# Reshaping a nanobody against a Demequina META domain-containing protein

The target, a META domain-containing protein from Demequina: MAVTTRWIAASAAGLVLMMSGCSSSTAPDPVGTWGAADNANPQLILSSDGTVTGTDGCNTLNGNWTLEGDTVEFGPFASTRMACPDVDTWLANAVSATIDFDAMHLMDSTGAQLGTLDKQES

The starting binder, a nanobody: QVQLQESGGGLVQAGGSLRLSCAASGTIDSNYRMGWYRQAPGKQREWVAGITDRGRTKYADFVKGRFTISRDNAKNTVFLQMNSLKPEDTAVYYCNRRVSGRRYDDDPWGKGTQVTVSS

The site combines the target's strand residues His105 and Leu114 to Asp118, helical Trp90, and loop residues Asp88, Phe101, Asp102 and Gln113. Numbering is sequential along each chain, without an antibody scheme.

Every structure here, and every gain, loss or tie, is computed rather than measured. Each mutant is built on the best design so far, called the template, and compared with it.

## Arg33Pro, Arg54Asn, Arg56Gly

The binder's Arg33 (CDR1) forms salt bridges with target Asp102 and Asp118, and its Arg56 (CDR2) with Asp102 and Glu121, while neighboring Arg54 has no steady partner. Does it stick better with proline in place of Arg33, asparagine in place of Arg54 and glycine in place of Arg56?

No, predicted binding is worse, and no reliable pose emerges. Stripping positive charge from opposite an acidic patch is the likely cost.

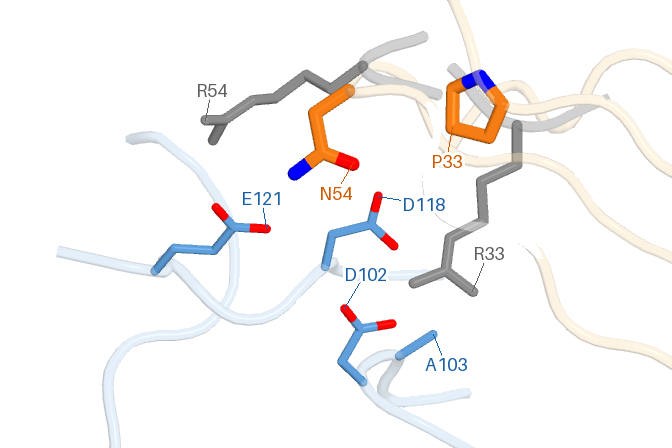
Pro33 and Asn54, overlaid on the template's pose near target Asp102 and Asp118, with old side chains gray, new ones orange and target residues blue. The close-ups each come from a single predicted structure, whose polar contacts are dashed; some don't hold up in repeat predictions, and the text doesn't count them.

## Arg33Leu, Arg98Trp, Tyr104Ser

In CDR3, Arg98 rests on target His105, while Tyr104 hydrogen-bonds to it and lies along Gln113 to Thr116. Where does a mutant land with tryptophan in place of Arg98, serine in place of Tyr104 and leucine in place of the salt-bridging Arg33?

Above the template in predicted binding, so it takes over. The pose shifts: Trp98 covers target His105 and Thr116, Ser104 keeps the backbone pairing with Leu114 and bonds to Gly115's backbone, and Leu33 merely leans on the aspartates. Binder Lys58 gains a salt bridge to target Asp102, and binder Ser100 another hydrogen bond to Asp118. Tryptophan's broad ring may suit the strand surface, though no replacement is isolated.

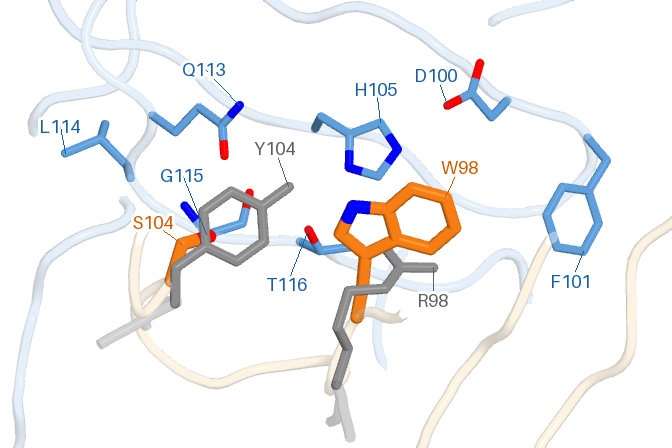
Ser104 and Trp98 beside target His105 and Gln113 to Thr116.

## Ser100Gln, Gly101Asp

Binder Ser100 hydrogen-bonds to target Asp118, and Gly101 bonds through its backbone to Trp90 and Thr116. Do glutamine in place of Ser100 and aspartate in place of Gly101 strengthen binding?

No, predicted binding gets much weaker, with no dependable pose. Such close backbone contact probably leaves little room for larger side chains.

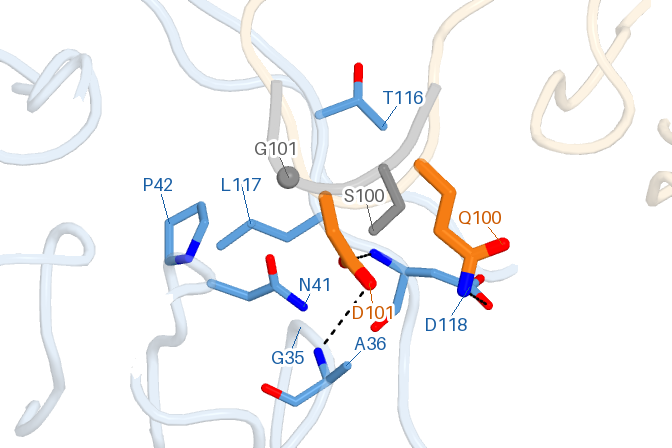
Asp101 and Gln100 near target Thr116 to Asp118.

## Gly50Leu, Asp106Ser

Binder Gly50 (CDR2) grazes target Phe101, and Asp106 (CDR3) grazes Gln113. What do leucine in place of Gly50 and serine in place of Asp106 do to binding?

They weaken it sharply in the prediction, leaving the pose uncertain. Leucine may crowd Phe101, but such faint contacts explain little.

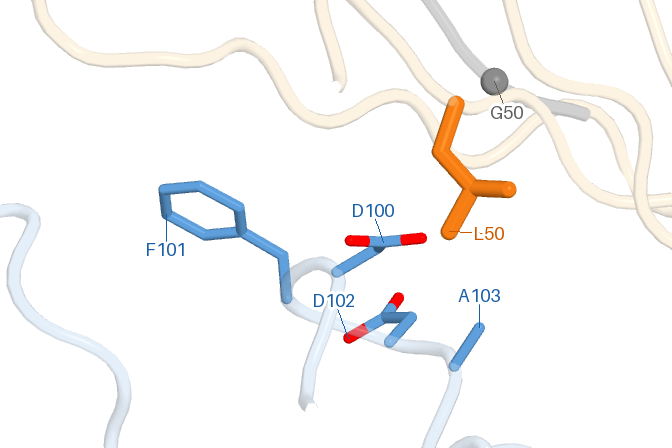
Leu50 near target Asp100 to Ala103.

## Arg102Ser, Ser104Asn

Binder Arg102 brushes target Trp90 and Leu114 to Thr116, while Ser104 follows Gln113 to Gly115. Do serine in place of Arg102 and asparagine in place of Ser104 give better affinity?

No, predicted affinity is about equal, and the template stays. In a shifted pose, Ser102 remains peripheral, and Asn104 hydrogen-bonds to target Gln113 and Thr116 while keeping the Leu114 pairing. New hydrogen bonds need not bring a net gain, perhaps because they displace bonds to water.

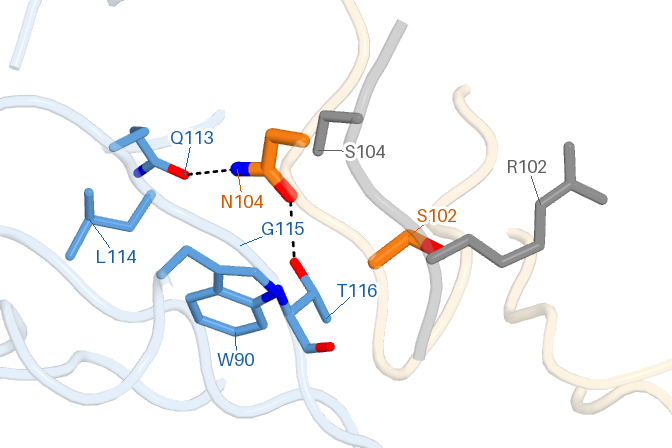
Asn104 and Ser102 beside target Trp90 and Gln113 to Thr116, with the old binder overlaid on the new pose.

## Arg56Val, Trp98Arg

Binder Arg56 pairs with target Asp102 and Glu121, and Trp98 covers His105 and Thr116. Do valine in place of Arg56 and arginine in place of Trp98 make the binder stick better?

No, predicted binding is far worse, without a credible pose. Losing the salt bridges, the ring or both could be responsible.

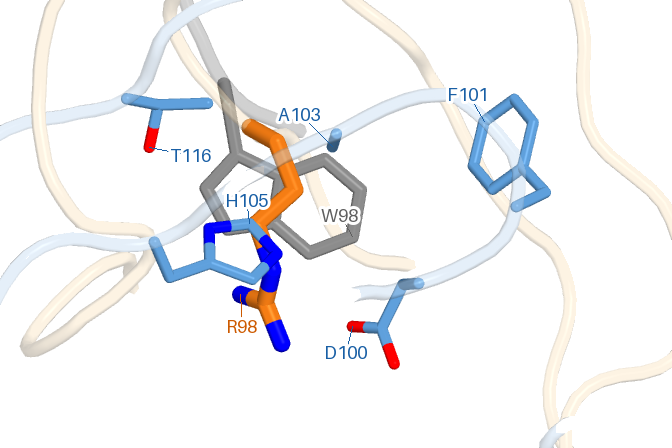
Arg98, overlaid on the template's pose near target His105 and Thr116.

## Leu33Arg, Arg102Ile

Binder Leu33 lies against target Asp102 and Asp118, while Arg102 only skims Trp90 and the nearby strand. Where does the mutant land with arginine in place of Leu33 and isoleucine in place of Arg102?

Far above the template in predicted binding, and both replacements carry forward. Arg33 regains its salt bridges, while Ile102 stays marginal. As the pose shifts, binder Tyr37 bonds to target His105, Trp47 meets Asp100 and Trp98 reaches Ala103, although Ser100 loses its extra bond to Asp118. Restored charge pairing is the likeliest reason, but isoleucine may contribute.

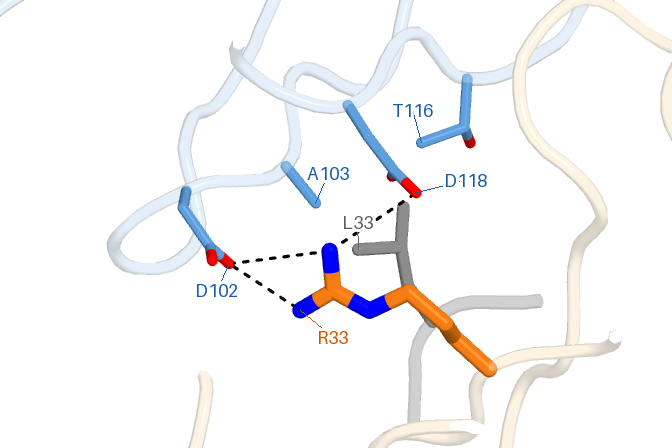
Arg33 near target Asp102 and Asp118.

## Asn96Asp, Ile102Lys, Ser104Phe

In CDR3, Asn96 grazes target His105 and Gln113, Ile102 grazes Trp90, and Ser104 bonds to the Leu114 and Gly115 backbone. Is binding strengthened by aspartate in place of Asn96, lysine in place of Ile102 and phenylalanine in place of Ser104?

No, it is predicted to be much weaker, and the pose is unresolved. Phenylalanine lacks serine's hydroxyl, and aspartate may be repelled by the acidic site.

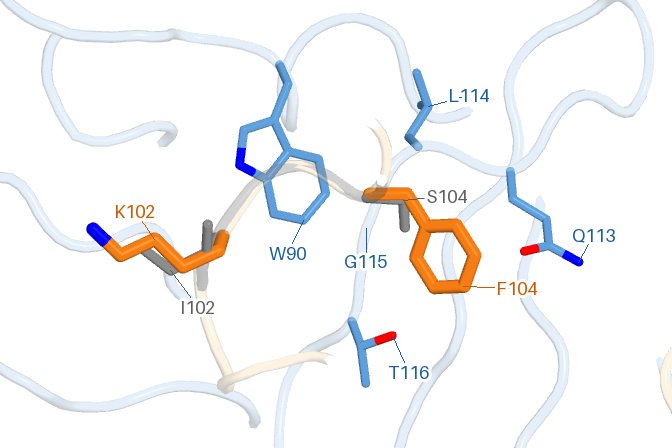
Phe104 and Lys102 near target Trp90 and Gln113 to Thr116.

## Arg33Ser, Gly101Ser, Arg103Tyr

Binder Arg33 holds target Asp102 and Asp118, Gly101 bonds to Trp90 and Thr116, and Arg103 pairs with Asp88 while resting on Trp90. What happens to binding with serine in place of Arg33, serine in place of Gly101 and tyrosine in place of Arg103?

Predicted binding weakens greatly, with no trustworthy pose. Neither arginine's substitute can form salt bridges, which probably contributes.

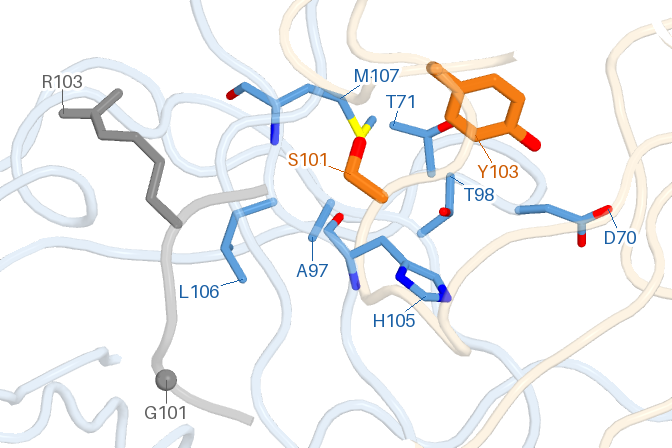
Tyr103 and Ser101, overlaid on the template's pose, with target Asp70, Thr71 and His105.

## Ser100Phe, Gly101Asp

Binder Ser100 bonds to the backbone of target Asp118, and Gly101 to that of Thr116. Do phenylalanine in place of Ser100 and aspartate in place of Gly101 improve affinity?

No, predicted affinity is far poorer, and no pose is convincing. Crowding is again plausible, though Asp101, shared with the earlier mutant, could suffice.

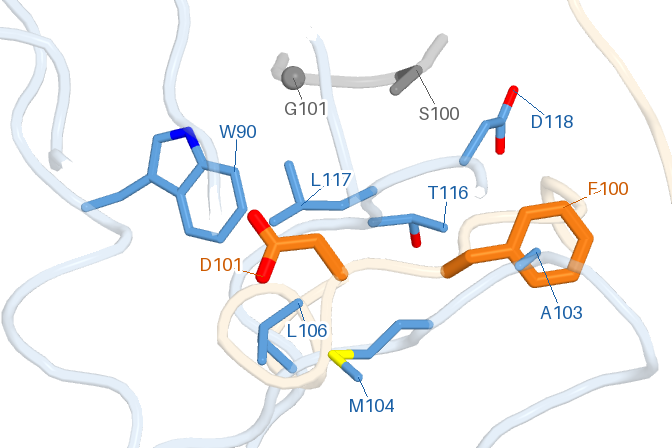
Phe100 and Asp101, overlaid on the template's pose, with target Trp90 and Thr116 to Asp118.

## Lys58Arg, Trp98Arg, Ser100Lys

Binder Lys58 (CDR2) rests on target Phe101, Trp98 spans Ala103, His105 and Thr116, and both Trp98 and Ser100 bond to Asp118. Does the binder stick better with arginine in place of Lys58, arginine in place of Trp98 and lysine in place of Ser100?

No, modelled binding is far worse, with no reliable pose. Even at an acidic site, added positive charge apparently cannot substitute for fit.

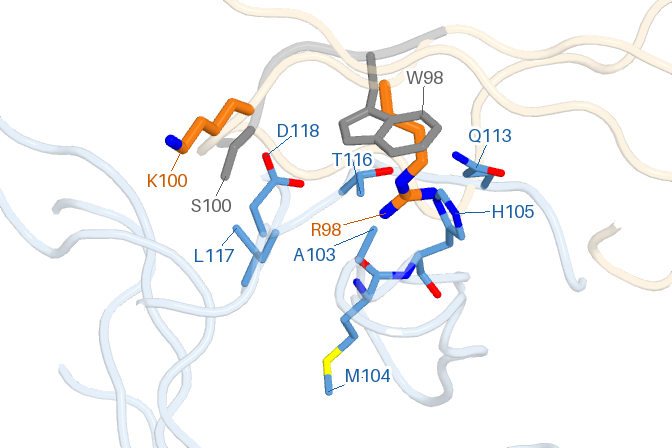
Arg98 and Lys100, overlaid on the template's pose near target His105, Thr116 and Asp118.

## Asn96Arg, Ile102Tyr, Ser104Tyr

Binder Asn96 and Ile102 make only glancing contacts, while Ser104 grips the target's Leu114 and Gly115 backbone. Where do arginine in place of Asn96, tyrosine in place of Ile102 and tyrosine in place of Ser104 put the mutant?

Below the template in predicted binding. Yet Arg96 gains a salt bridge to target Asp100 and hydrogen bonds to His105 and Gln113, Tyr104 bonds to His105 and Thr116, and Tyr102 stays peripheral. Serine's bond to Gly115 is gone, but the contacts do not clearly explain the decline.

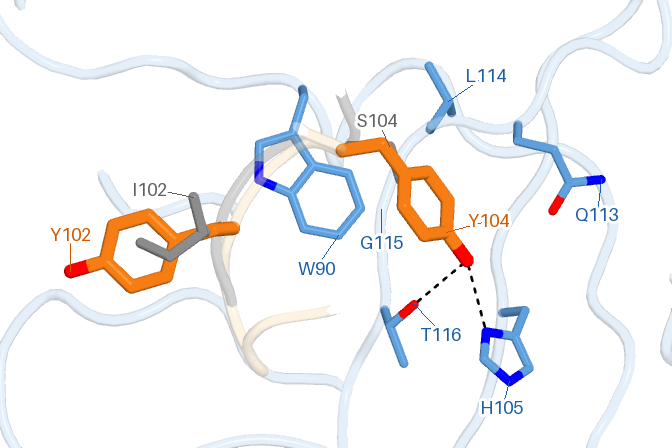
Tyr104 and Tyr102 beside target Trp90, His105 and Gln113 to Thr116.

## Ser100Arg, Arg103Ala

Binder Ser100 nestles against target Asp118, and Arg103 engages Asp88 and Trp90. Do arginine in place of Ser100 and alanine in place of Arg103 strengthen binding?

No, computed binding is much weaker, and the pose is uncertain. Alanine forfeits the salt bridge, and arginine may be too long for serine's niche.

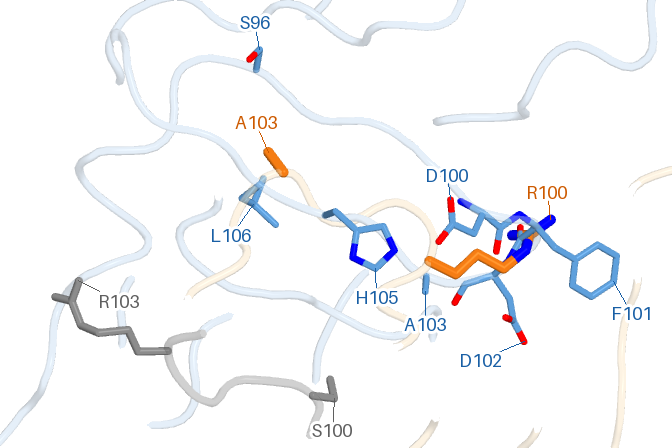
Arg100 and Ala103, overlaid on the template's pose, with target Asp100 to Ala103 and His105.

## Ser100Tyr, Gly101Leu

Binder Ser100 and Gly101 hug the target strand at Asp118 and Thr116. What do tyrosine in place of Ser100 and leucine in place of Gly101 do to binding?

They weaken it severely in the model, leaving no dependable pose. Both are uncharged, which suggests that size or backbone shape matters here.

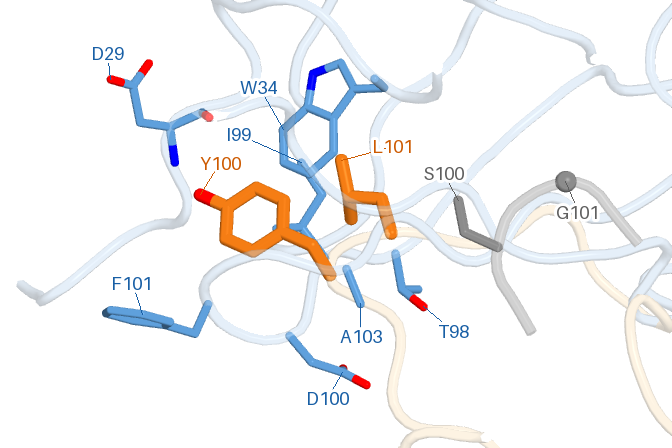
Tyr100 and Leu101, overlaid on the template's pose, with target Trp34 and Thr98 to Phe101.

## Lys58Glu, Gly101Tyr, Pro108Asp

Binder Lys58 touches target Phe101, Gly101 bonds to Trp90 and Thr116, and Pro108 (CDR3) rests on Gln113. Is affinity better with glutamate in place of Lys58, tyrosine in place of Gly101 and aspartate in place of Pro108?

No, expected affinity is far poorer, without a credible pose. A ring at the glycine position and added acids facing an acidic site are both suspects.

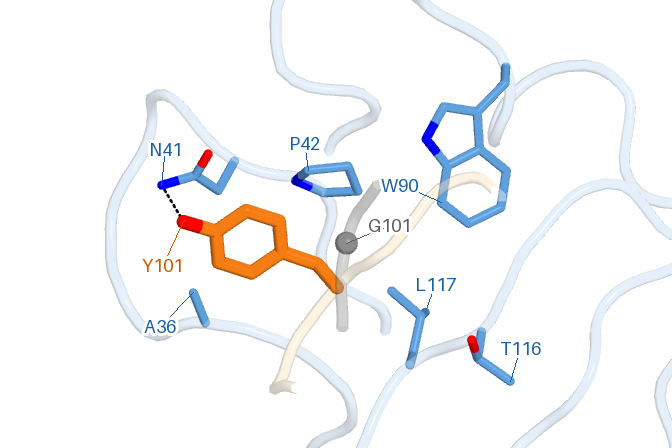
Tyr101 near target Pro42, Trp90 and Thr116.

## Ile102Pro, Ser104Lys, Pro108Ser

Binder Ile102 skims target Trp90, Ser104 pairs with Leu114, and Pro108 meets Gln113. Does the binder stick better with proline in place of Ile102, lysine in place of Ser104 and serine in place of Pro108?

No, predicted binding is far worse, and the pose is unresolved. Proline restricts the backbone, so adding one and removing another may reshape CDR3.

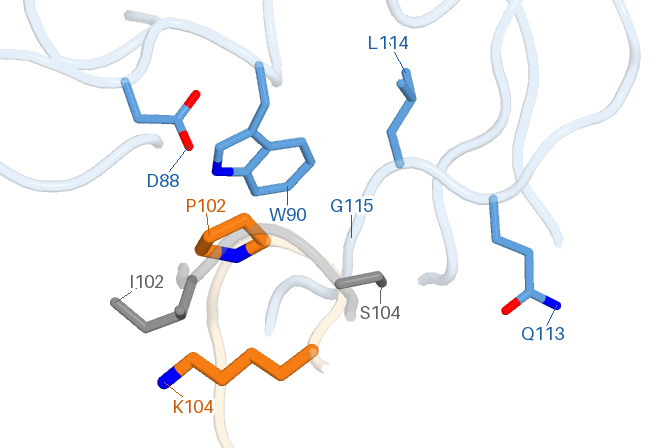
Pro102 and Lys104 near target Trp90 and Gln113 to Gly115.

## Gly101Glu, Ser104Asp, Pro108Gly

Binder Gly101 and Ser104 bond to the target backbone at Thr116 and Leu114, and Pro108 leans on Gln113. Where does a mutant land with glutamate in place of Gly101, aspartate in place of Ser104 and glycine in place of Pro108?

Far below the template in predicted binding, with no convincing pose. Acids against the strand and a floppier loop could both be costly.

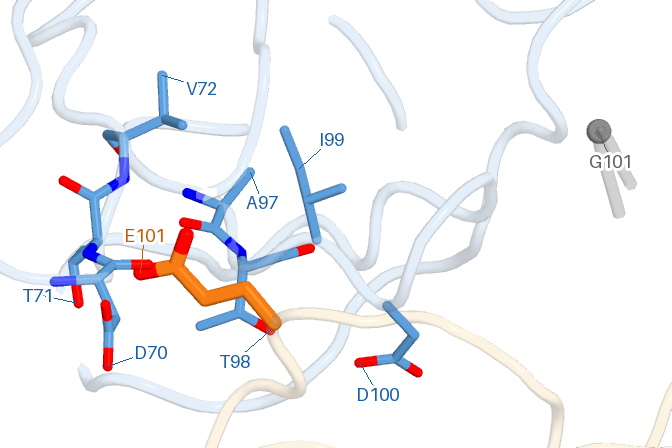
Glu101, overlaid on the template's pose, with target Asp70 to Val72 and Ala97 to Asp100.

## What this target asks of a binder

The best design overall is the Leu33Arg, Arg102Ile mutant: QVQLQESGGGLVQAGGSLRLSCAASGTIDSNYRMGWYRQAPGKQREWVAGITDRGRTKYADFVKGRFTISRDNAKNTVFLQMNSLKPEDTAVYYCNRWVSGIRSDDDPWGKGTQVTVSS

It differs from the start by Trp98, Ile102 and Ser104. Its predicted binding is far better, and its modelled interface is moderately confident.

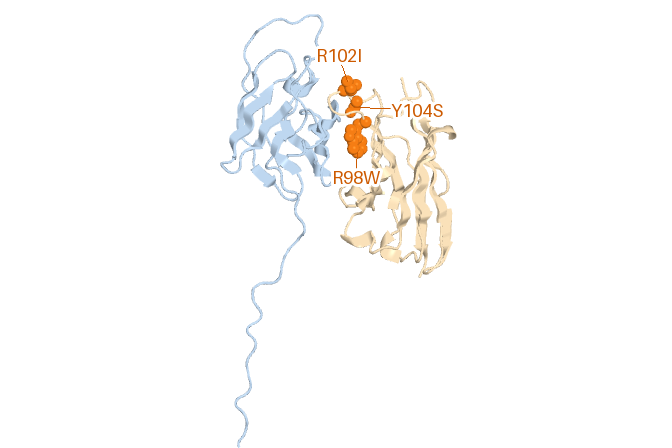
The final complex, with the target pale blue, the binder pale orange and side chains that differ from the start as orange spheres.

The predictions favor arginines at binder positions 33 and 103, facing target Asp102, Asp118 and Asp88, and tryptophan at 98, over Ala103, His105 and Thr116. They favor small CDR3 residues along the target strand: serine at 100, glycine at 101 and serine at 104, where asparagine also appears tolerable. Around this core, binder Tyr37, Trp47 and Lys58 cover target Asp100, Phe101 and His105, Pro108 meets Gln113, and Asp61 bonds to Thr26.

They disfavor bulk at binder positions 100 and 101, added acids, and giving up Trp98 or Arg103. Since replacements always come in groups, these preferences remain inferences.